Scientist: The target is an ASCH domain-containing protein from leotiomyceta: MSFIDSYFQPLKEDSGRQRLSRSRSPSRREGERTRDRAASRNTMRSARTLTKSDAILPMREPYMQQIVTGEKTYEFRKYCLKQSVKRIWFYSTAPQSSIEYICEILPARTRNPGDLALEEDGLGNKEFNTRHKDWEGYDFAYKILAVYRIEKPIALNDLRDDHGMRSAPRGLVYAPQSLLEFVEWQKQSKLR

The starting binder is a nanobody, numbered sequentially along its chain: DVQLVESGGGLVQAGGSLRLSCAASGFTSSSYSGYWGRQAPGKGREWVSGINKDGKFIYYADSVKGRFTISRDNAKNTLYLQMNNLKPEDTALYYCARLEPPPPPKEYWGQGTQVTVSS

Modelled complex:
Amino acid sequence: MSFIDSYFQPLKEDSGRQRLSRSRSPSRREGERTRDRAASRNTMRSARTLTKSDAILPMREPYMQQIVTGEKTYEFRKYCLKQSVKRIWFYSTAPQSSIEYICEILPARTRNPGDLALEEDGLGNKEFNTRHKDWEGYDFAYKILAVYRIEKPIALNDLRDDHGMRSAPRGLVYAPQSLLEFVEWQKQSKLR
Amino acid sequence: DVQLVESGGGLVQAGGSLRLSCAASGFTSSSYSGYWGRQAPGKGREWVSGINKDGKFIYYADSVKGRFTISRDNAKNTLYLQMNNLKPEDTALYYCARLEPPPPPKEYWGQGTQVTVSS
């Protein structure tokens, strides 16, 4: 049985499904948007509490340990997280099948003309900067600011039973509010 | 063609020691991270230890910290795992792996060497 057969998918690129017009209402919205947004702002004051601050991404071992040890200073992905995202909760795929690490991040760095190069102090940073051919599509780099180890890993069964996740994360999932409320930050170990 | 070959497994009594080796051939670069993994009968696979290309970053699974030491000799293209104070629960098929840096990383695996620890 191959060790490689475990649930490994460095996040499959789903950015091609980001169709602006597919999920949008008609353009008449512009005038309606101005008025409705003013009214929506008054009645949707709680909308700011729905800002996505935390994302869940799958990660398999041993690649998570590269982040934990500091060998890897940026996480590279083919898609852009919402700029409001400040933390990634890494779901360790089988056999761990749990969330054990949470990382604080900065919004994506990119490599468009005029963008500053990444510090070349971590695994893959030079290859990102030079557009190495095997890095095609990995256009978003998230600097790792801090790594926390959760005192008690959150198992897949608990994610399903207590937090409404129907299946193991296979790509980007924004963390549900119940999960955010579950973690007592003062109890978690900051590793770096 | 590239190849990883593990050796040094065997039968040992609890409390004993073994040193595993992983000889690499056919690779053109030493720019890789080396890893040891294991699979016990009836259990899932687990990663045991890893070491980066220049030895500056090393990790161990909690279950082996303080007992196992990973090292590498780049001149010989060889990865080592020194296993001390072996326990029956260390019984497993031990695999070496080489991960090369471009994402997704290129992964190369050996066929494994059996370690059996008797009580």
């Amino acid at each position: 049985m191959s060790f490689i057969d475990s649930y490994f998918q460095p996040l499959k690129e789903d950015s091609g499904r980001q169709r602006l017009s597919r999920s949008r209402s008609p353009s008449r919205r512009e005038g309606e948007r101005t008025r409705d947004r003013a009214a929506s702002r008054n009645t949707m004051r709680s909308a700011r509490t729905l800002t996505k601050s935390d994302a869940i991404l799958p990660m398999r071992e041993p690649y998570m340990q590269q982040i934990v040890t500091g060998e890897k200073t940026y996480e590279f992905r083919k898609y852009c997280l919402k700029q409001s995202v400040k933390r990634i909760w890494f779901y360790s795929t089988a056999p761990q099948s749990s969330i054990e690490y949470i990382c604080e991040i900065l919004p994506a760095r990119t490599r468009n003309p005029g963008d500053l190069a990444l510090e070349e102090d971590g695994l893959g940073n030079k290859e990102f900067n030079t557009r190495h051919k095997d890095w095609e599509g990995y256009d978003f780099a998230y600097k790792i600011l801090a790594v926390y180890r959760i005192e008690k890993p959150i198992a897949l069964n608990d994610l399903r039973d207590d937090h409404g996740m129907r299946s193991a994360p296979r790509g980007l999932v924004y963390a549900p509010q119940s999960l955010l409320e579950f973690v007592e930050w003062q109890k978690q170990s900051k590793l770096r | 063609d590239v190849q990883l070959v593990e050796s040094g497994g065997g039968l040992v009594q609890a409390g004993g020691s073994l040193r595993l080796s992983c000889a690499a051939s056919g690779f053109t670069s030493s720019s890789y991270s080396g890893y040891w993994g294991r699979q016990a009968p009836g259990k899932g696979r687990e990663w045991v230890s890893g070491i980066n290309k220049d030895g500056k970053f090393i990790y161990y699974a909690d279950s082996v910290k303080g007992r196992f030491t990973i090292s590498r000799d780049n001149a010989k293209n060889t990865l080592y795992l020194q296993m001390n104070n072996l326990k029956p629960e260390d019984t497993a098929l031990y695999y070496c792996a080489r991960l090369e840096p471009p994402p997704p990383p290129k992964e190369y695996w050996g066929q494994g060497t059996q370690v059996t620890v008797s009580s």

Colleague: All structures and outcomes here are computed predictions rather than measurements.

Scientist: The first round is F57Q in the binder's CDR2, where phenylalanine rests against target T69, G70 and E71. How does the variant bind compared with the starting design?

Colleague: It is predicted to bind far more weakly, and no reliable pose emerges. Flexible, polar glutamine probably cannot replace the ring's flat packing surface. F57 stays.

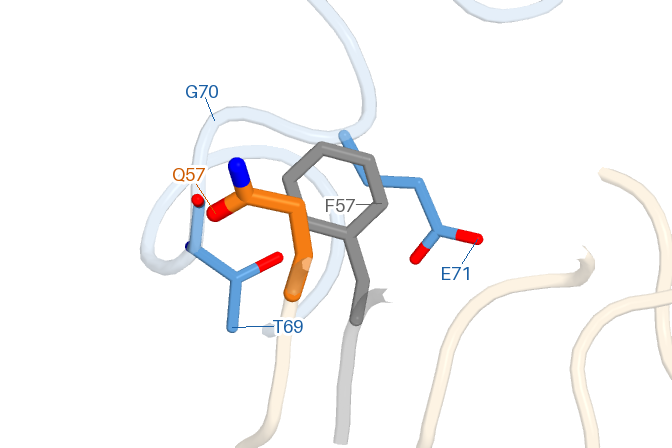
F57Q beside target T69, G70 and E71, with the old side chain gray, the new one orange and target residues blue. These views use one predicted model apiece and draw its polar contacts as dashes; the description keeps to bonds found in a majority of the models.

Scientist: Binder S33, in CDR1, only grazes target E71. Tell me whether S33R affects binding.

Colleague: It doesn't appear to in the predictions. Arginine forms a salt bridge with target E71 and reaches L123, but the cost of desolvating and ordering its long side chain may cancel the benefit. S33 stays.

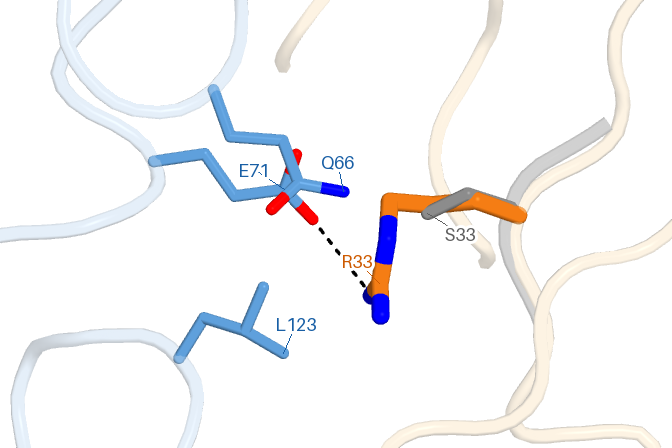
S33R with target Q66, E71 and L123.

Scientist: Back to binder F57 and its contact with target T69, G70 and E71. Does F57W leave binding unchanged?

Colleague: No, predicted binding drops sharply, and the binder cannot be placed with confidence. Aromatic character alone seems insufficient, perhaps because the larger indole fits this surface poorly. F57 is kept.

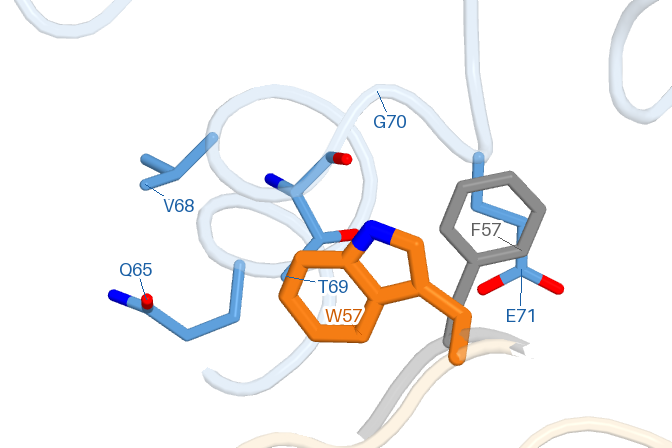
F57W laid onto the earlier design's pose, with target Q65, V68, T69, G70 and E71.

Scientist: In CDR3, binder P103 sits against target W135 and Y138. What's the binding outcome of P103F?

Colleague: A predicted reduction, so P103 stays. Phenylalanine touches target I4, E127 and W135, and its backbone hydrogen-bonds to H132. However, the pose shifts: binder Y35 loses its hydrogen bond to target Q66, and binder L99 leaves target P62. Accommodating the ring may cost more than it gains.

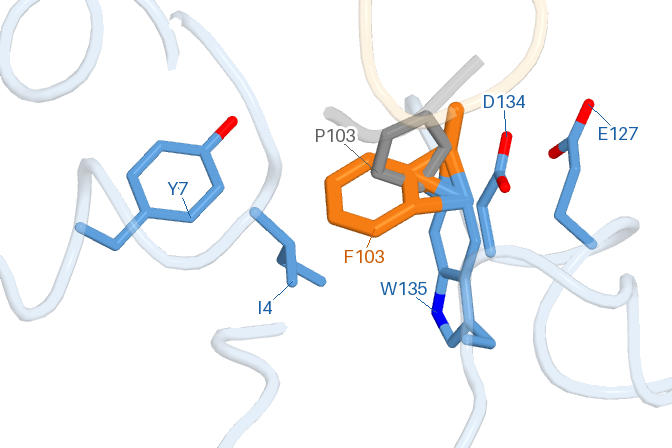
P103F with the old binder laid onto the new pose, near target I4, E127 and W135.

Scientist: Binder P105, also in CDR3, leans on target Y63. Describe how the P105S variant binds compared with the running best.

Colleague: It is predicted to bind more tightly and becomes the running best. Serine makes no lasting contact with the target, so the contacts don't explain the gain.

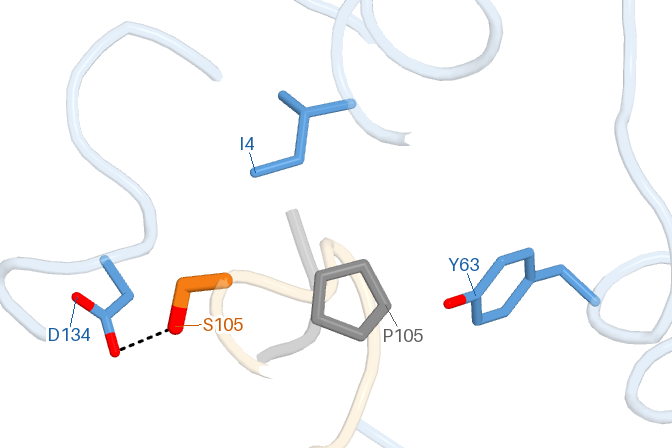
P105S with target I4, Y63 and D134.

Scientist: Binder E107, in CDR3, forms a salt bridge with target R60 and a hydrogen bond to Y63. Does E107L affect binding?

Colleague: It seems to: computed binding weakens greatly, with no dependable pose. Leucine can make neither polar interaction, which suggests that the carboxylate anchors this end of the loop. E107 stays.

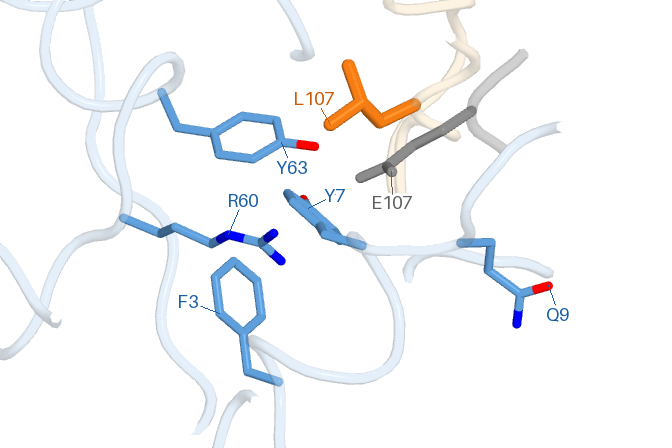
E107L with target F3, Y7, Q9, R60 and Y63.

Scientist: Binder L99, early in CDR3, nestles against target P62 and Y63. Does L99S leave binding unchanged?

Colleague: No, predicted binding falls steeply, and no convincing complex forms. Serine is probably too small and polar to cover those two rings. L99 is retained.

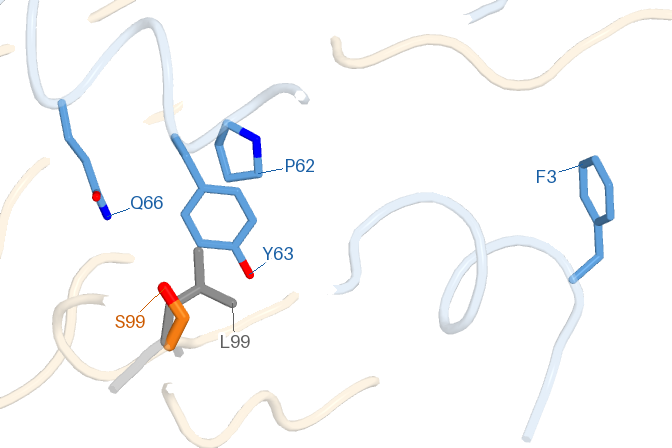
L99S with target F3, P62, Y63 and Q66.

Scientist: This round pairs two CDR2 substitutions, N52S and F57Y. Binder N52 touches target E71, while F57 lies along target T69, G70 and E71. What's the outcome?

Colleague: An improvement in predicted binding, and both enter the running best. The pose shifts, although each position keeps the same partners. A smaller residue at 52 might let the loop settle differently, but this round cannot separate the two substitutions.

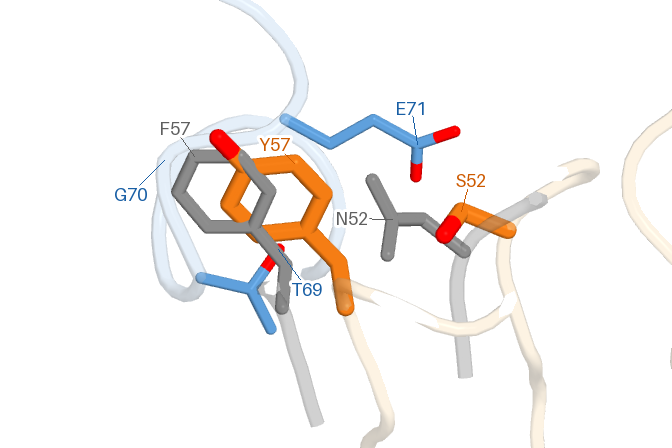
N52S and F57Y with target T69, G70 and E71.

Scientist: L99F replaces the binder leucine that meets target P62 and Y63. How does it compare with the running best?

Colleague: It is predicted to bind far more weakly, so leucine stays. There is no trustworthy pose to inspect, but hydrophobicity seems not to be enough. A rigid ring may not fit where branched leucine does.

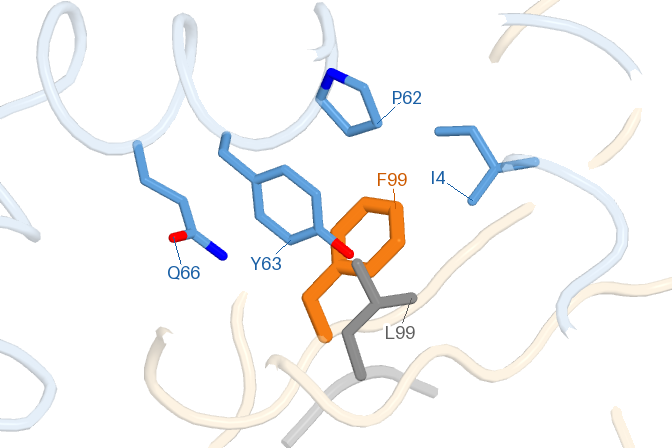
L99F with target I4, P62, Y63 and Q66.

Scientist: At that same contact with target P62 and Y63, tell me whether L99W affects binding.

Colleague: It seems to: modelled binding is much weaker, and the placement is again uncertain. With serine and both aromatics faring badly, the site probably needs leucine's size and shape. L99 remains.

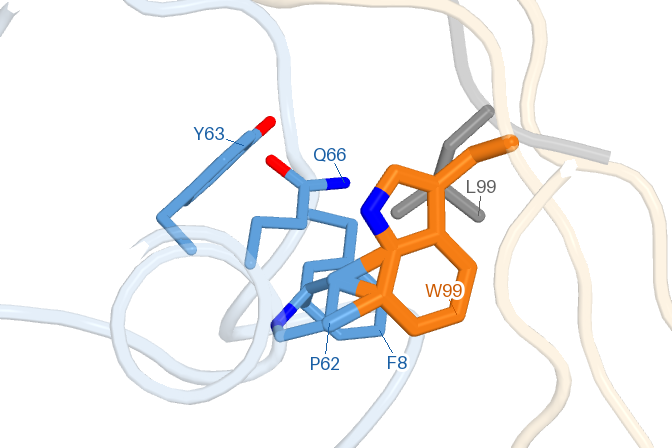
L99W with target F8, P62, Y63 and Q66.

Scientist: Binder S105 has no stable partner on the target. Does reverting it with S105P leave binding unchanged?

Colleague: Yes, essentially unchanged in the prediction, so S105 stays. Proline regains target Y63, while the pose shifts and binder framework residue R45 loses target F3 and Y7. These changes may offset each other, and serine's earlier advantage seems to depend on the surrounding sequence.

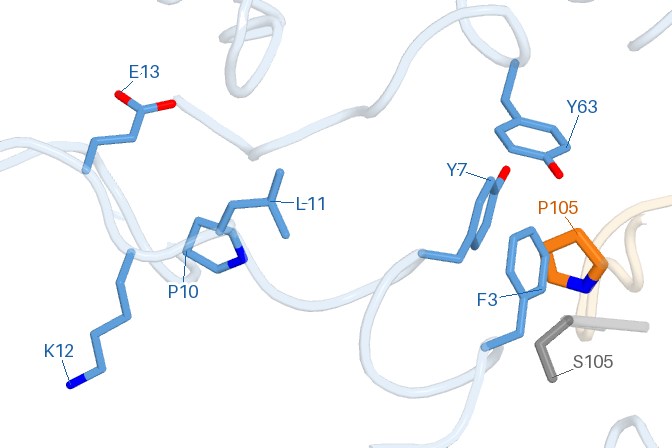
S105P with target residues including F3, Y7 and Y63.

Scientist: Binder Y57 covers target T69, G70 and E71. What's the binding outcome of the reversion Y57F?

Colleague: No meaningful predicted shift, and Y57 stays. Phenylalanine covers the same residues, though binder R45 loses target F3. The hydroxyl looks dispensable, which points to N52S as the likelier source of the paired gain.

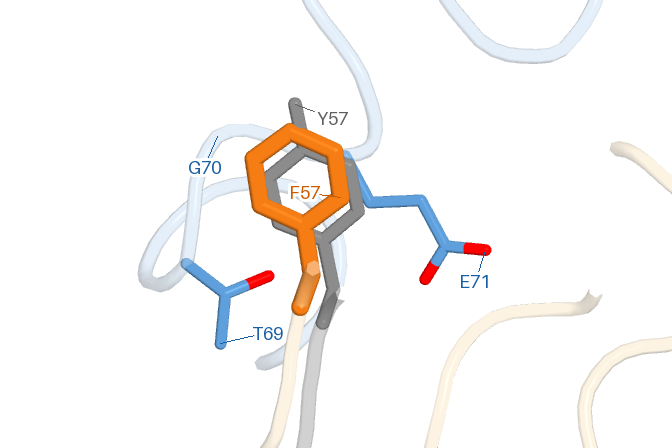
Y57F with target T69, G70 and E71.

Scientist: P103W replaces the binder proline lying against target W135 and Y138. Describe its binding compared with the running best.

Colleague: It is expected to bind more weakly, so P103 stays. In a shifted pose, tryptophan meets target P58, M59, R60, Y63 and R77. Binder D62 loses its salt bridge with target R149, and binder P102 trades target K72 and L123 for Y138. As with phenylalanine, a bulky ring here seems to disturb contacts elsewhere.

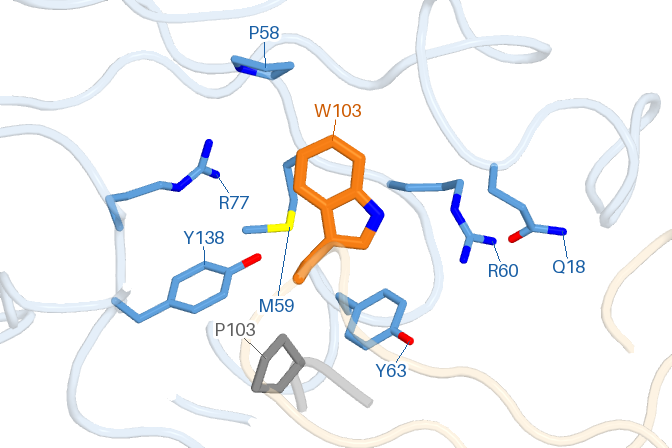
P103W with target P58, M59, R60, Y63, R77 and Y138.

Scientist: Binder P101, in CDR3, touches target L123 and W135. Does P101R affect binding?

Colleague: It seems to: predicted binding improves, making this the running best. Arginine lies against target H132 and W135, hydrogen-bonds to H132 and forms a salt bridge with D134. As the pose shifts, binder P102 gains target G124, binder P103 gains target Y63, and the backbone of binder P104 hydrogen-bonds to target W135. Both charge pairing and a better-seated loop probably contribute.

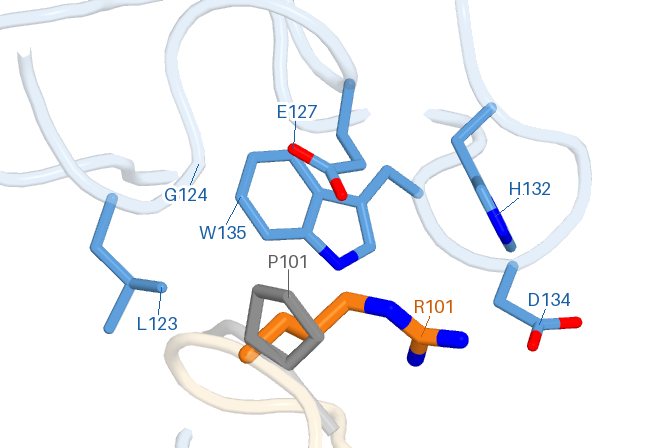
P101R with target L123, G124, E127, H132, D134 and W135.

Scientist: Besides that backbone bond, binder P104 rests on target W135 and Y138. Does P104I leave binding unchanged?

Colleague: No, computed binding goes down, so P104 stays. Isoleucine touches only target D134, and the pose moves. Binder R101 switches its salt bridge from target D134 to E127, and binder W47 loses its hydrogen bond to the backbone of target E61. Proline may hold the loop in the shape that meets the aromatic pair.

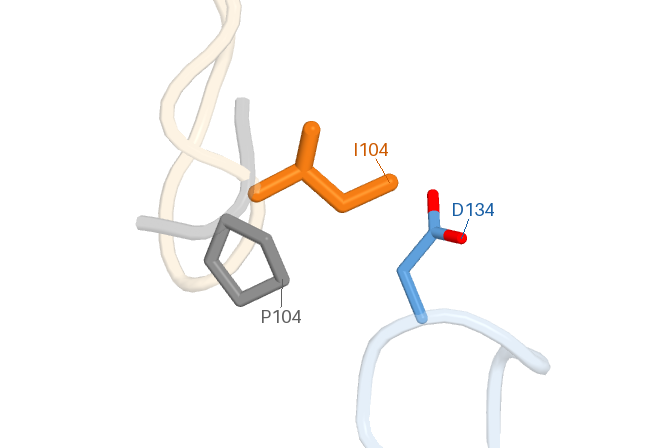
P104I near target D134, with the old binder laid onto the new pose.

Scientist: Its CDR3 neighbor P102 contacts target K72, F76, L123, G124 and W135. What's the outcome of P102D?

Colleague: No meaningful shift in predicted binding, so P102 stays. In an altered pose, aspartate touches target Y63 and makes a salt bridge and a backbone hydrogen bond with K72. But it sits near the like-charged target E75, and binder W47 and R101 each lose a hydrogen bond. Gains and losses plausibly balance.

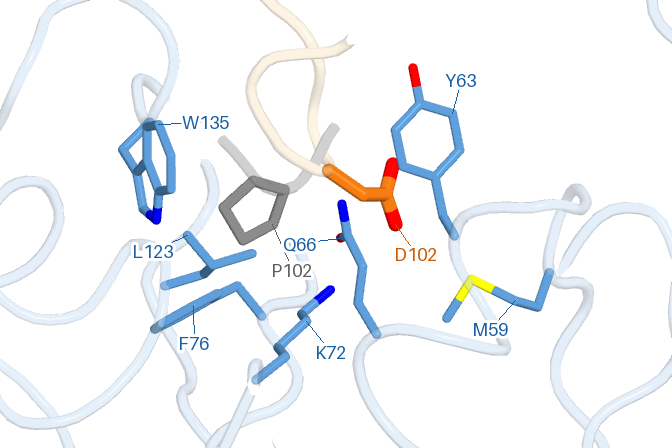
P102D with target Y63, K72, F76, L123 and W135.

Scientist: Back to binder P104, on target W135 and Y138. How does P104M bind compared with the running best?

Colleague: More weakly, by the prediction, so proline is kept. Methionine, like isoleucine, touches only target D134 and lacks the backbone bond to W135. Binder R101 and P103 gain contacts, but binder P102 loses target F76, G124 and W135. This again suggests that proline organizes the loop.

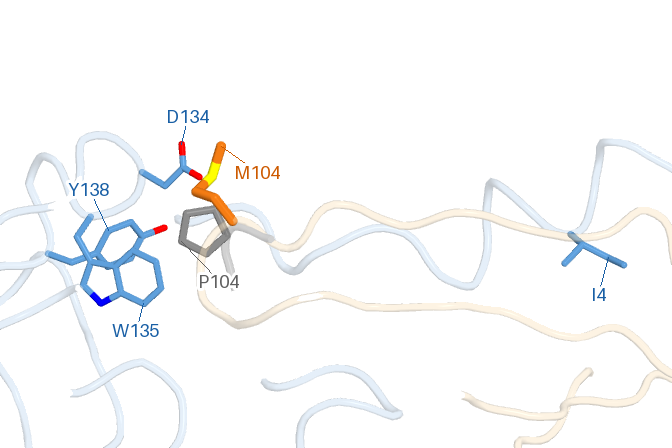
P104M with target I4, D134, W135 and Y138.

Scientist: Which design is best overall?

Colleague: The one carrying N52S, F57Y, P101R and P105S. It is predicted to bind far better than the start, with a confidently modelled interface.

Its sequence is: DVQLVESGGGLVQAGGSLRLSCAASGFTSSSYSGYWGRQAPGKGREWVSGISKDGKYIYYADSVKGRFTISRDNAKNTLYLQMNNLKPEDTALYYCARLERPPPSKEYWGQGTQVTVSS

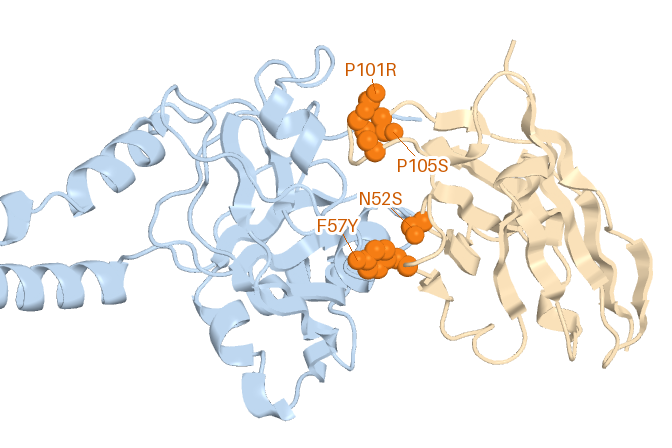
The whole final complex, with the target pale blue, the binder pale orange and side chains that differ from the start as orange spheres.

Scientist: What does this target want from a binder?

Colleague: In CDR3, the predictions favor leucine at 99 against target P62 and Y63, glutamate at 107 for target R60 and Y63, and arginine at 101 for target H132, D134 and W135. Prolines are preferred at binder 103 and 104, while 102 tolerates aspartate and 105 can take serine or proline.

In CDR2, they favor phenylalanine or tyrosine at 57 along target T69 to E71, and probably a small serine at 52. Binder Y35, W47, Y59 and D62 supply further contacts, though no substitution tests them.

They disfavor serine or aromatics at binder 99, glutamine or tryptophan at 57, leucine at 107, bulky rings at 103, and isoleucine or methionine at 104. A new salt bridge alone is no assurance of better predicted binding, so weigh each added contact against what the rest of the interface gives up.